# Fitting a minibinder to a DUF4265 domain

A site that mixes hydrophobic side chains, charges of both signs and exposed backbone poses an awkward chemical problem. A binder has to cover the greasy parts while compensating the polar groups it takes away from water. Here that site belongs to a DUF4265 domain-containing protein from Actinomycetes, and the binder is a 71-residue miniprotein.

Target sequence: MVFELETDAGGWPPVSSERVWAIGLGNDLYRVDNVPWFVRDLSVGDVVRAKAAGPDLNPVFVEMVERSDHVTIRLICRRQGPLEGDLARSLQPFTALGVYGEGAPQYGMLALDIAPSAPLDAIVATLRRGSEDGSWEYEEGRITQAWIEATAS

Starting binder: MTEREKRALRELDRVVRFLKELAKYIAEAQGALDGGFFFKKDTPFFYLVAVFFLDEKGRLQRLEIEELKPN

All structures and binding effects here are computed, not measured. Each replacement is made in the incumbent, meaning the best binder so far, and judged against it. The starting binder is the first incumbent, and it has no reliable predicted position on the target.

## 1. Phe18Ile

The Phe18Ile change, in the binder's first helix, seems to hurt predicted binding. Isoleucine stays hydrophobic but trades a flat ring for a smaller, branched group. Neither design is placed reliably, so contacts cannot explain the loss.

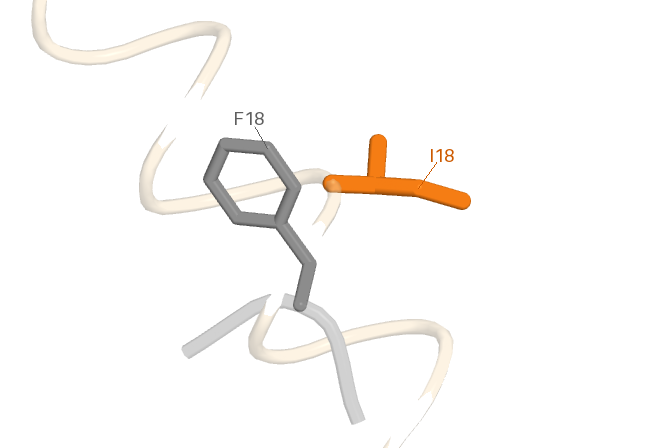
Phe18Ile with the old binder laid onto the new pose, old side chain gray and new orange; target residues, blue in close-ups, are too distant to appear here. Each close-up shows one of several predicted models, with close polar atoms joined by dashes; some don't hold up in repeat predictions, and the text doesn't count them.

## 2. Phe18Lys

The Phe18Lys variant's affinity for the target is estimated to be lower than the incumbent's. A flexible, positively charged chain replaces the ring. Burying that charge could be costly, but there is no dependable complex to show whether it is buried.

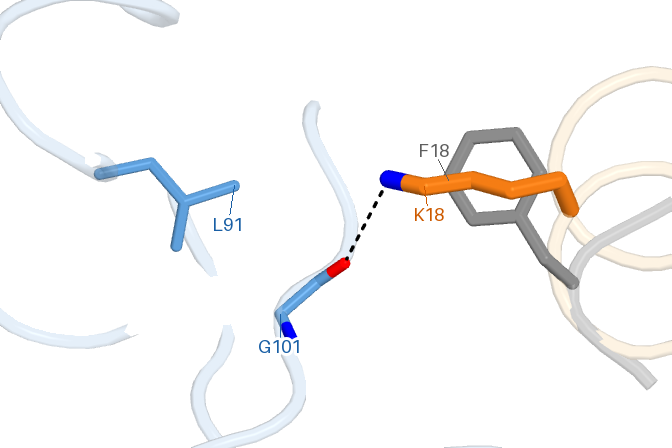
Phe18Lys with target Leu91 and Gly101, the old binder laid onto the new pose.

## 3. Phe18Leu

For Phe18Leu, the computed effect on binding is unfavorable. Leucine is hydrophobic and sits comfortably in helices, so those properties alone appear insufficient here. The binder's placement remains uncertain.

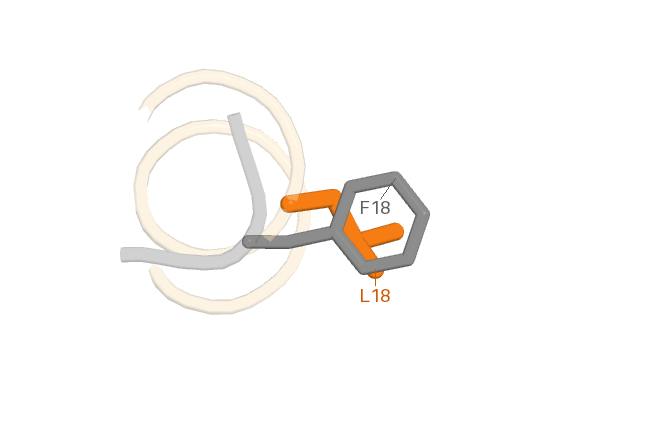
Phe18Leu, the old binder laid onto the new pose, with no target residue in range.

## 4. Phe18Met

Phe18Met is likely a setback for modelled binding. Methionine can bend to fit many hydrophobic spaces, but it lacks a broad, rigid face. That difference may matter, although no trustworthy contacts are available to confirm it.

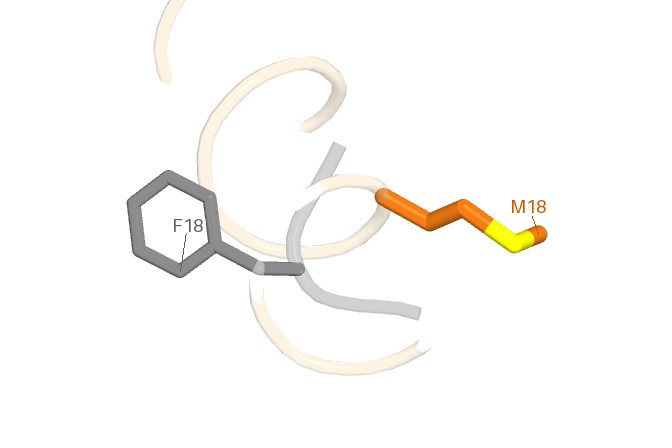
Phe18Met, the old binder overlaid on the new pose, with no target residue near enough to draw.

## 5. Arg17Tyr

With Arg17Tyr, predicted binding goes down. This neighboring helix position gives up a positive charge, and the ability to form salt bridges, for a phenol ring. The complex is too uncertain to identify a lost partner.

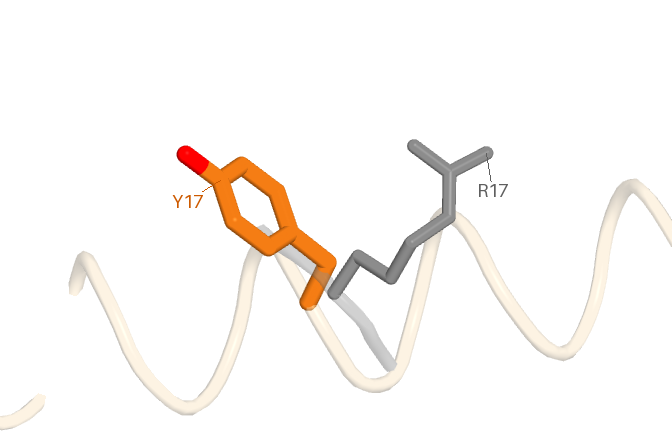
Arg17Tyr, the old binder laid onto the new pose, with no target residue nearby.

## 6. Arg14Lys

The Arg14Lys change, also in the first helix, seems to weaken modelled binding. Lysine keeps the charge but is shorter and lacks arginine's flat array of hydrogen-bond donors. Charge alone may therefore be too little, though neither design offers reliable contacts to inspect.

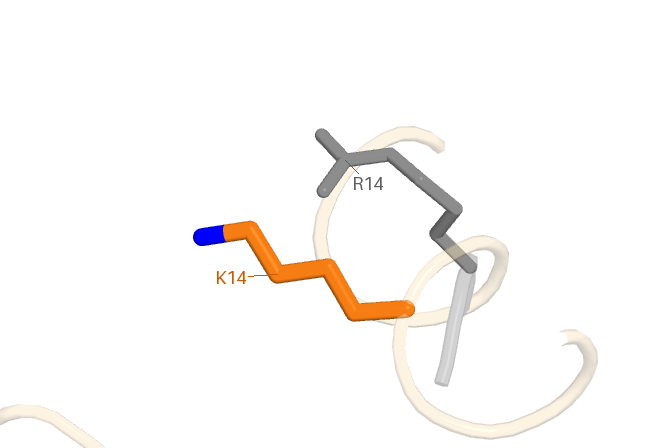
Arg14Lys, the old binder overlaid on the new pose, with no target residue in range.

## 7. Glu21Tyr

The Glu21Tyr variant's affinity is estimated to fall below the incumbent's. A helix-friendly acid becomes a bulky, neutral aromatic about a turn beyond binder Phe18. With the docking unsettled, lost charge and added bulk are both possible causes.

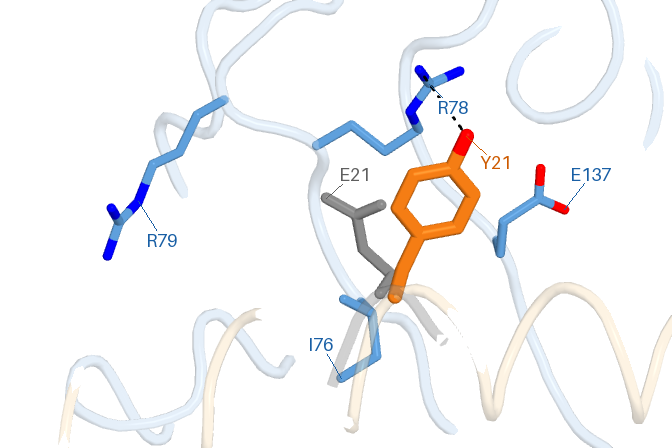
Glu21Tyr with target Ile76, Arg78, Arg79 and Glu137.

## 8. Phe18Trp

The predicted effect of Phe18Trp on binding is unfavorable. Tryptophan keeps an aromatic face but enlarges it and adds a polar NH. Aromatic character by itself seems insufficient, and the binder still finds no convincing placement.

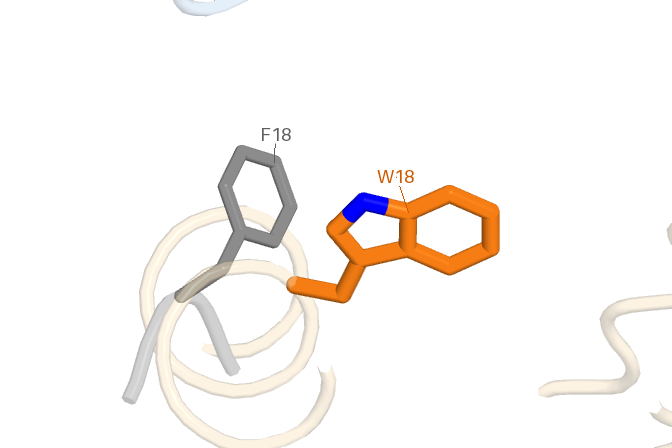
Phe18Trp, the old binder laid onto the new pose, with no target residue close enough to show.

## 9. Phe18His

Phe18His is predicted to be a setback. Its ring is smaller and more polar than phenylalanine's. Contacts remain unreliable, but the replacements so far suggest that this position depends on both shape and nonpolar character. The starting binder is still the incumbent.

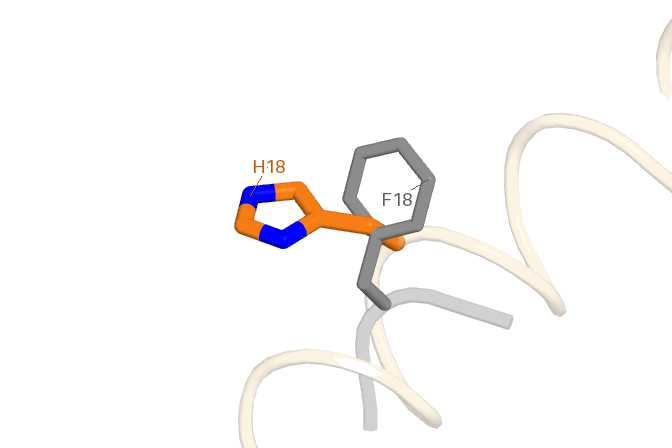
Phe18His, the old binder overlaid on the new pose, with no target residue nearby.

## 10. Phe38Gln

With Phe38Gln, in the binder's first strand, predicted binding goes up. The complex now has a well-defined arrangement, in which Gln38 rests against Asp8 in a target loop.

A polar amide plausibly suits this acidic, glycine-containing loop better than a phenyl ring does. That is an inference, since the old residue has no reliable contacts for comparison. Gln38 is carried forward in the new incumbent.

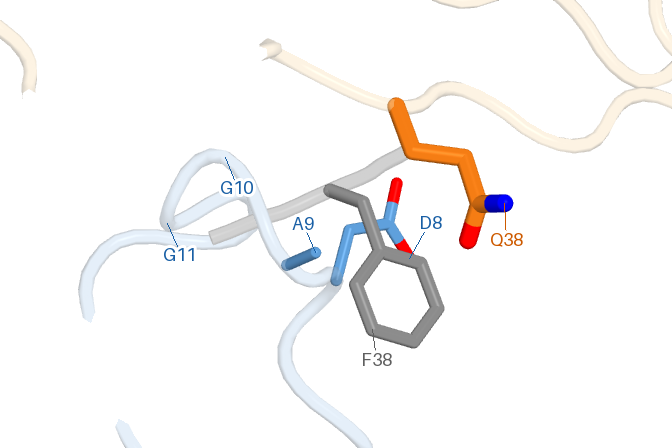
Phe38Gln with target Asp8, Ala9, Gly10 and Gly11.

## 11. Arg7His

The Arg7His change seems to hurt computed binding. In the incumbent, Arg7 reaches from early in the first helix to a target helix, hydrogen bonding to Thr151 and the backbone of Ile148 while lying against Ala152. Histidine is shorter and probably cannot span the same gap. The variant loses its reliable placement.

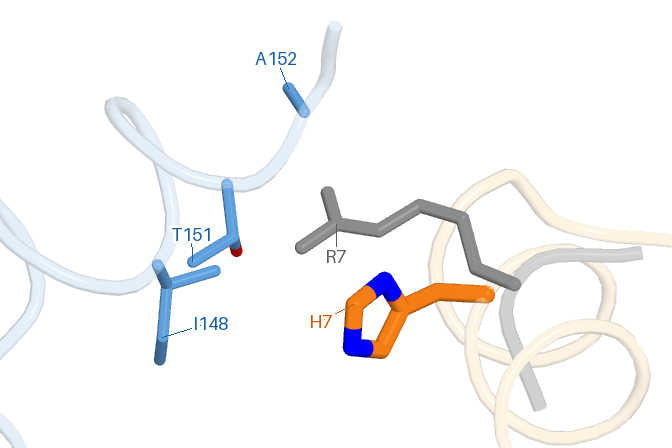
Arg7His laid onto the earlier design's pose, with target Ile148, Thr151 and Ala152.

## 12. Phe18Tyr

The Phe18Tyr variant's affinity is estimated to be far lower than the incumbent's. Binder Phe18 nestles against target strand residues Arg74, Leu75 and Ile76, along with Glu137, Tyr138 and Glu139. With tyrosine, the docking becomes uncertain.

The only addition is a hydroxyl, which may crowd the site or be buried without a partner. A snug fit around a plain phenyl ring would also agree with the earlier losses here.

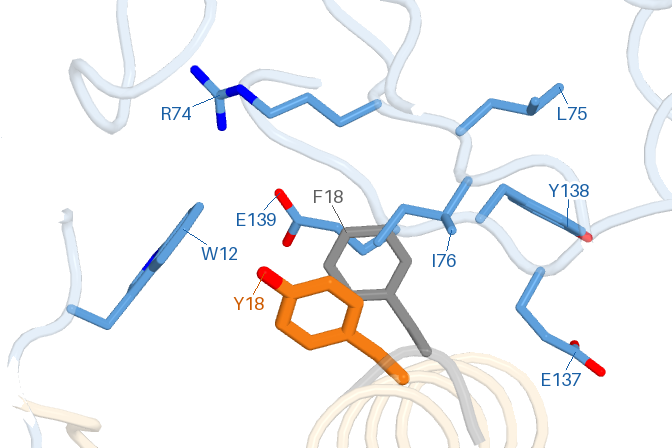
Phe18Tyr laid onto the earlier design's pose, with target Trp12, Arg74 to Ile76 and Glu137 to Glu139.

## 13. Tyr25Phe

For Tyr25Phe, the modelled effect on binding is unfavorable. Tyr25, further along the binder helix, lies against target Ile76, Arg79, Tyr107 and Gly108, and hydrogen bonds to Arg79 and the backbone of Cys77. Phenylalanine keeps the ring but has no hydroxyl for hydrogen bonding. The variant cannot be placed with confidence, suggesting that this group helps anchor the helix.

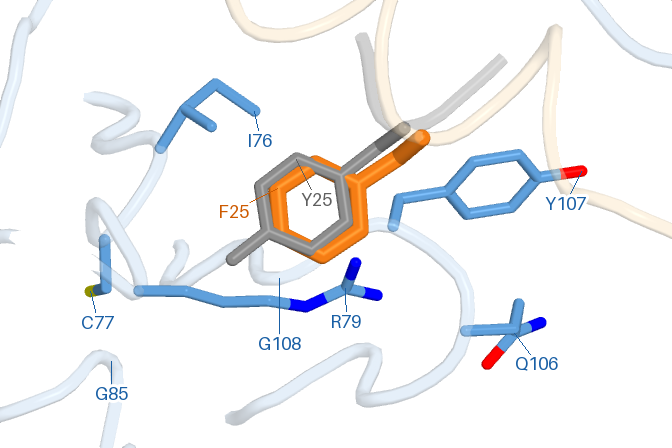
Tyr25Phe with target residues including Ile76, Cys77, Arg79, Tyr107 and Gly108.

## 14. Lys24Ala

Lys24Ala is likely a wash for predicted binding. This helix lysine has no consistent contact with the target, and alanine only grazes target Arg79. Little appears to be lost or gained, so the incumbent keeps Lys24.

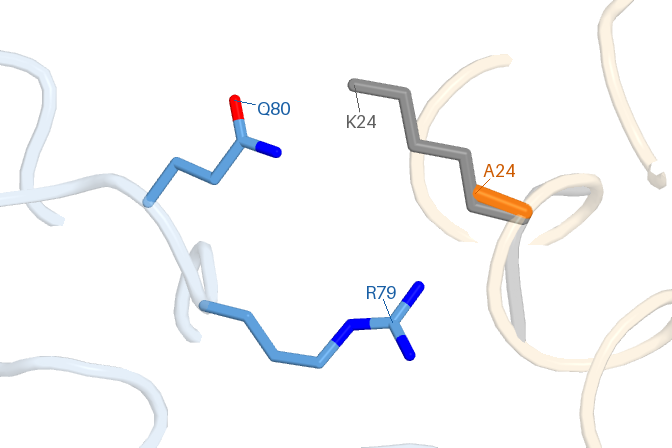
Lys24Ala with target Arg79 and Gln80.

## 15. Phe18Trp

With Phe18Trp, now made alongside Gln38, predicted binding goes down sharply. The incumbent's packing around target Ile76 and Tyr138 gives way to an uncertain complex. The fused rings are probably a poor match for a space that suits phenylalanine, consistent with the loss from this replacement in the starting binder.

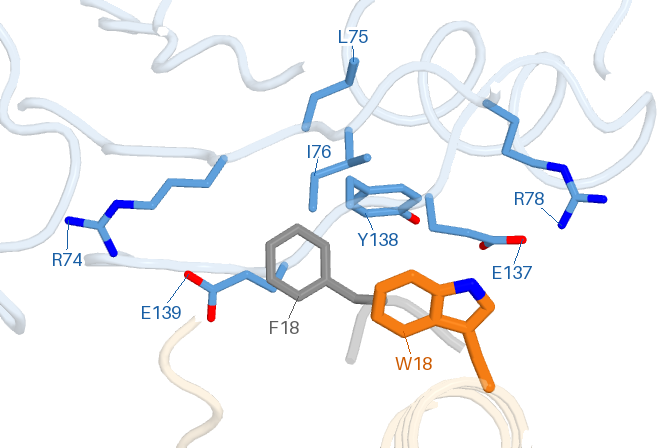
Phe18Trp laid onto the earlier design's pose, with target Arg74 to Ile76, Arg78 and Glu137 to Glu139.

## 16. Glu21Arg

The Glu21Arg change seems to hurt modelled binding badly. Binder Glu21 forms a salt bridge with target Arg78 and fits against Ile76, Arg78 and Glu137. Reversing the charge would turn that attraction into repulsion, and the variant has no dependable placement. Since neutral tyrosine also loses in the starting binder, the missing carboxylate is a plausible common cause.

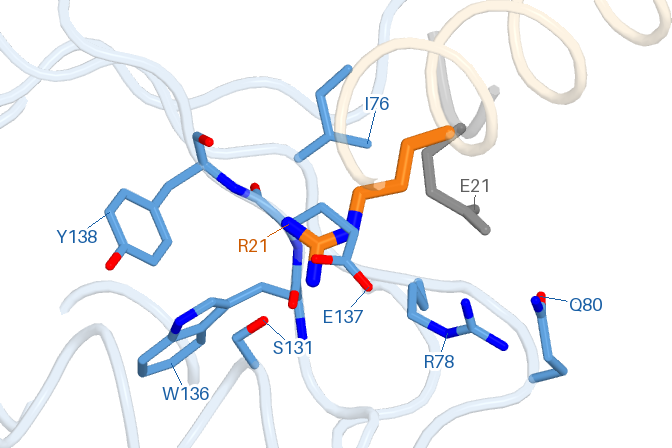
Glu21Arg laid onto the earlier design's pose, with target residues including Ile76, Arg78 and Glu137.

## 17. Leu19His

The Leu19His variant's affinity is estimated to be far higher than the incumbent's. Leu19, next to Phe18 in the binder helix, has no stable target contact, while histidine just brushes target Glu139. Elsewhere, binder Gly36 loses its backbone hydrogen bond with target Gly10, and binder Phe37 no longer rests on that glycine.

A polar ring may be more comfortable than leucine beside an acid, but these contacts do not explain so large a gain. His19 joins Gln38 in the incumbent.

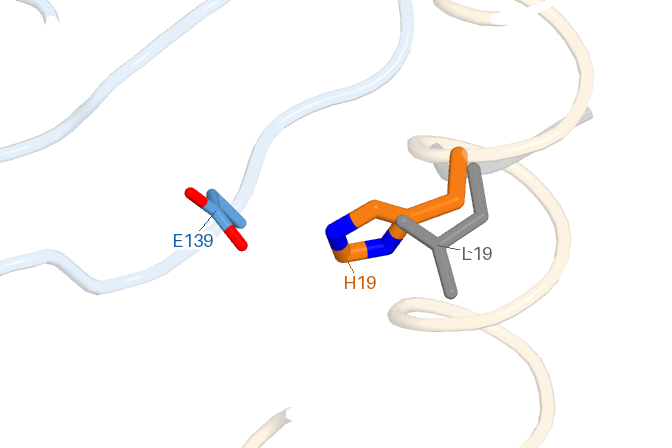
Leu19His with target Glu139.

## 18. Phe37Ile

The computed effect of Phe37Ile on binding is favorable. In the binder's first strand, Phe37 leans on target Trp12, whereas isoleucine only skims target Ala9 and Gly10. New contacts appear along the binder helix: Leu22 meets target Met109, Ala29 meets target Gln106, and Gln30 hydrogen bonds to target Tyr107.

The smaller, strand-favoring side chain may let the helix settle more fully, which would put the benefit away from the replacement itself. Ile37 is kept.

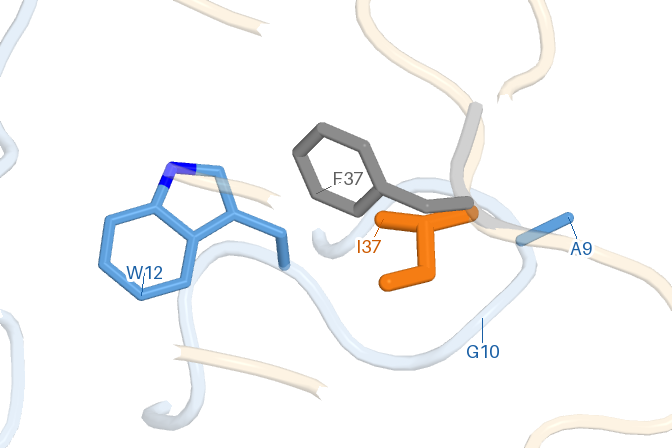
Phe37Ile with target Ala9, Gly10 and Trp12.

## What this target wants from a binder

The best design overall combines Leu19His, Phe37Ile and Phe38Gln. It is predicted to bind far better than the starting binder, with a confidently modelled interface.

Final binder: MTEREKRALRELDRVVRFHKELAKYIAEAQGALDGGIQFKKDTPFFYLVAVFFLDEKGRLQRLEIEELKPN

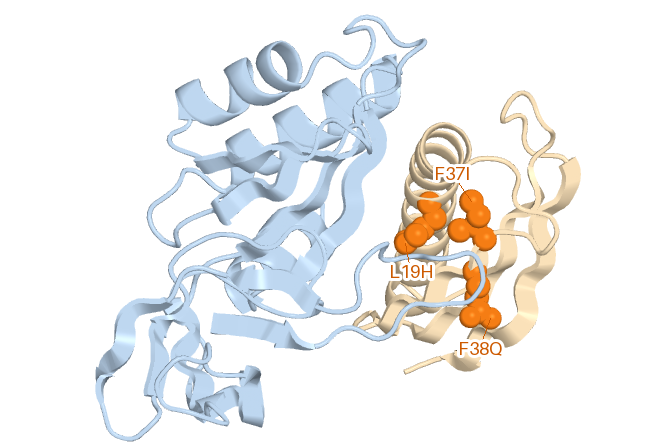
The whole final complex, with the target pale blue, the binder pale orange and side chains that differ from the start as orange spheres.

The predictions favor a helix centered on Phe18, Glu21 and Tyr25. Position 18 calls for a plain phenyl ring against the target's strands, position 21 for an acid facing target Arg78, and position 25 for a ring whose hydroxyl can reach the backbone of target Cys77. Binder Leu22 and Ile26 extend the hydrophobic surface over target Trp12, though neither is tested by replacement.

Around that center, the models favor long, charged side chains. Binder Arg7 reaches target Ile148 and Thr151, while binder Arg14 and Arg17 pair with target Glu140 and Glu137, respectively, which may explain the losses on replacing them. Untested salt bridges also link binder Glu28 to target Arg79 and binder Lys41 to target Glu139.

At the edges, the preferred binder residues are histidine at 19, isoleucine at 37 and glutamine at 38, whose backbone now hydrogen bonds with that of target Ala9. The predictions argue against restoring phenylalanine at 37 or 38, shortening Arg7 or Arg14, making Arg17 aromatic or removing the Tyr25 hydroxyl. They argue most strongly against enlarging Phe18 or reversing the charge of Glu21.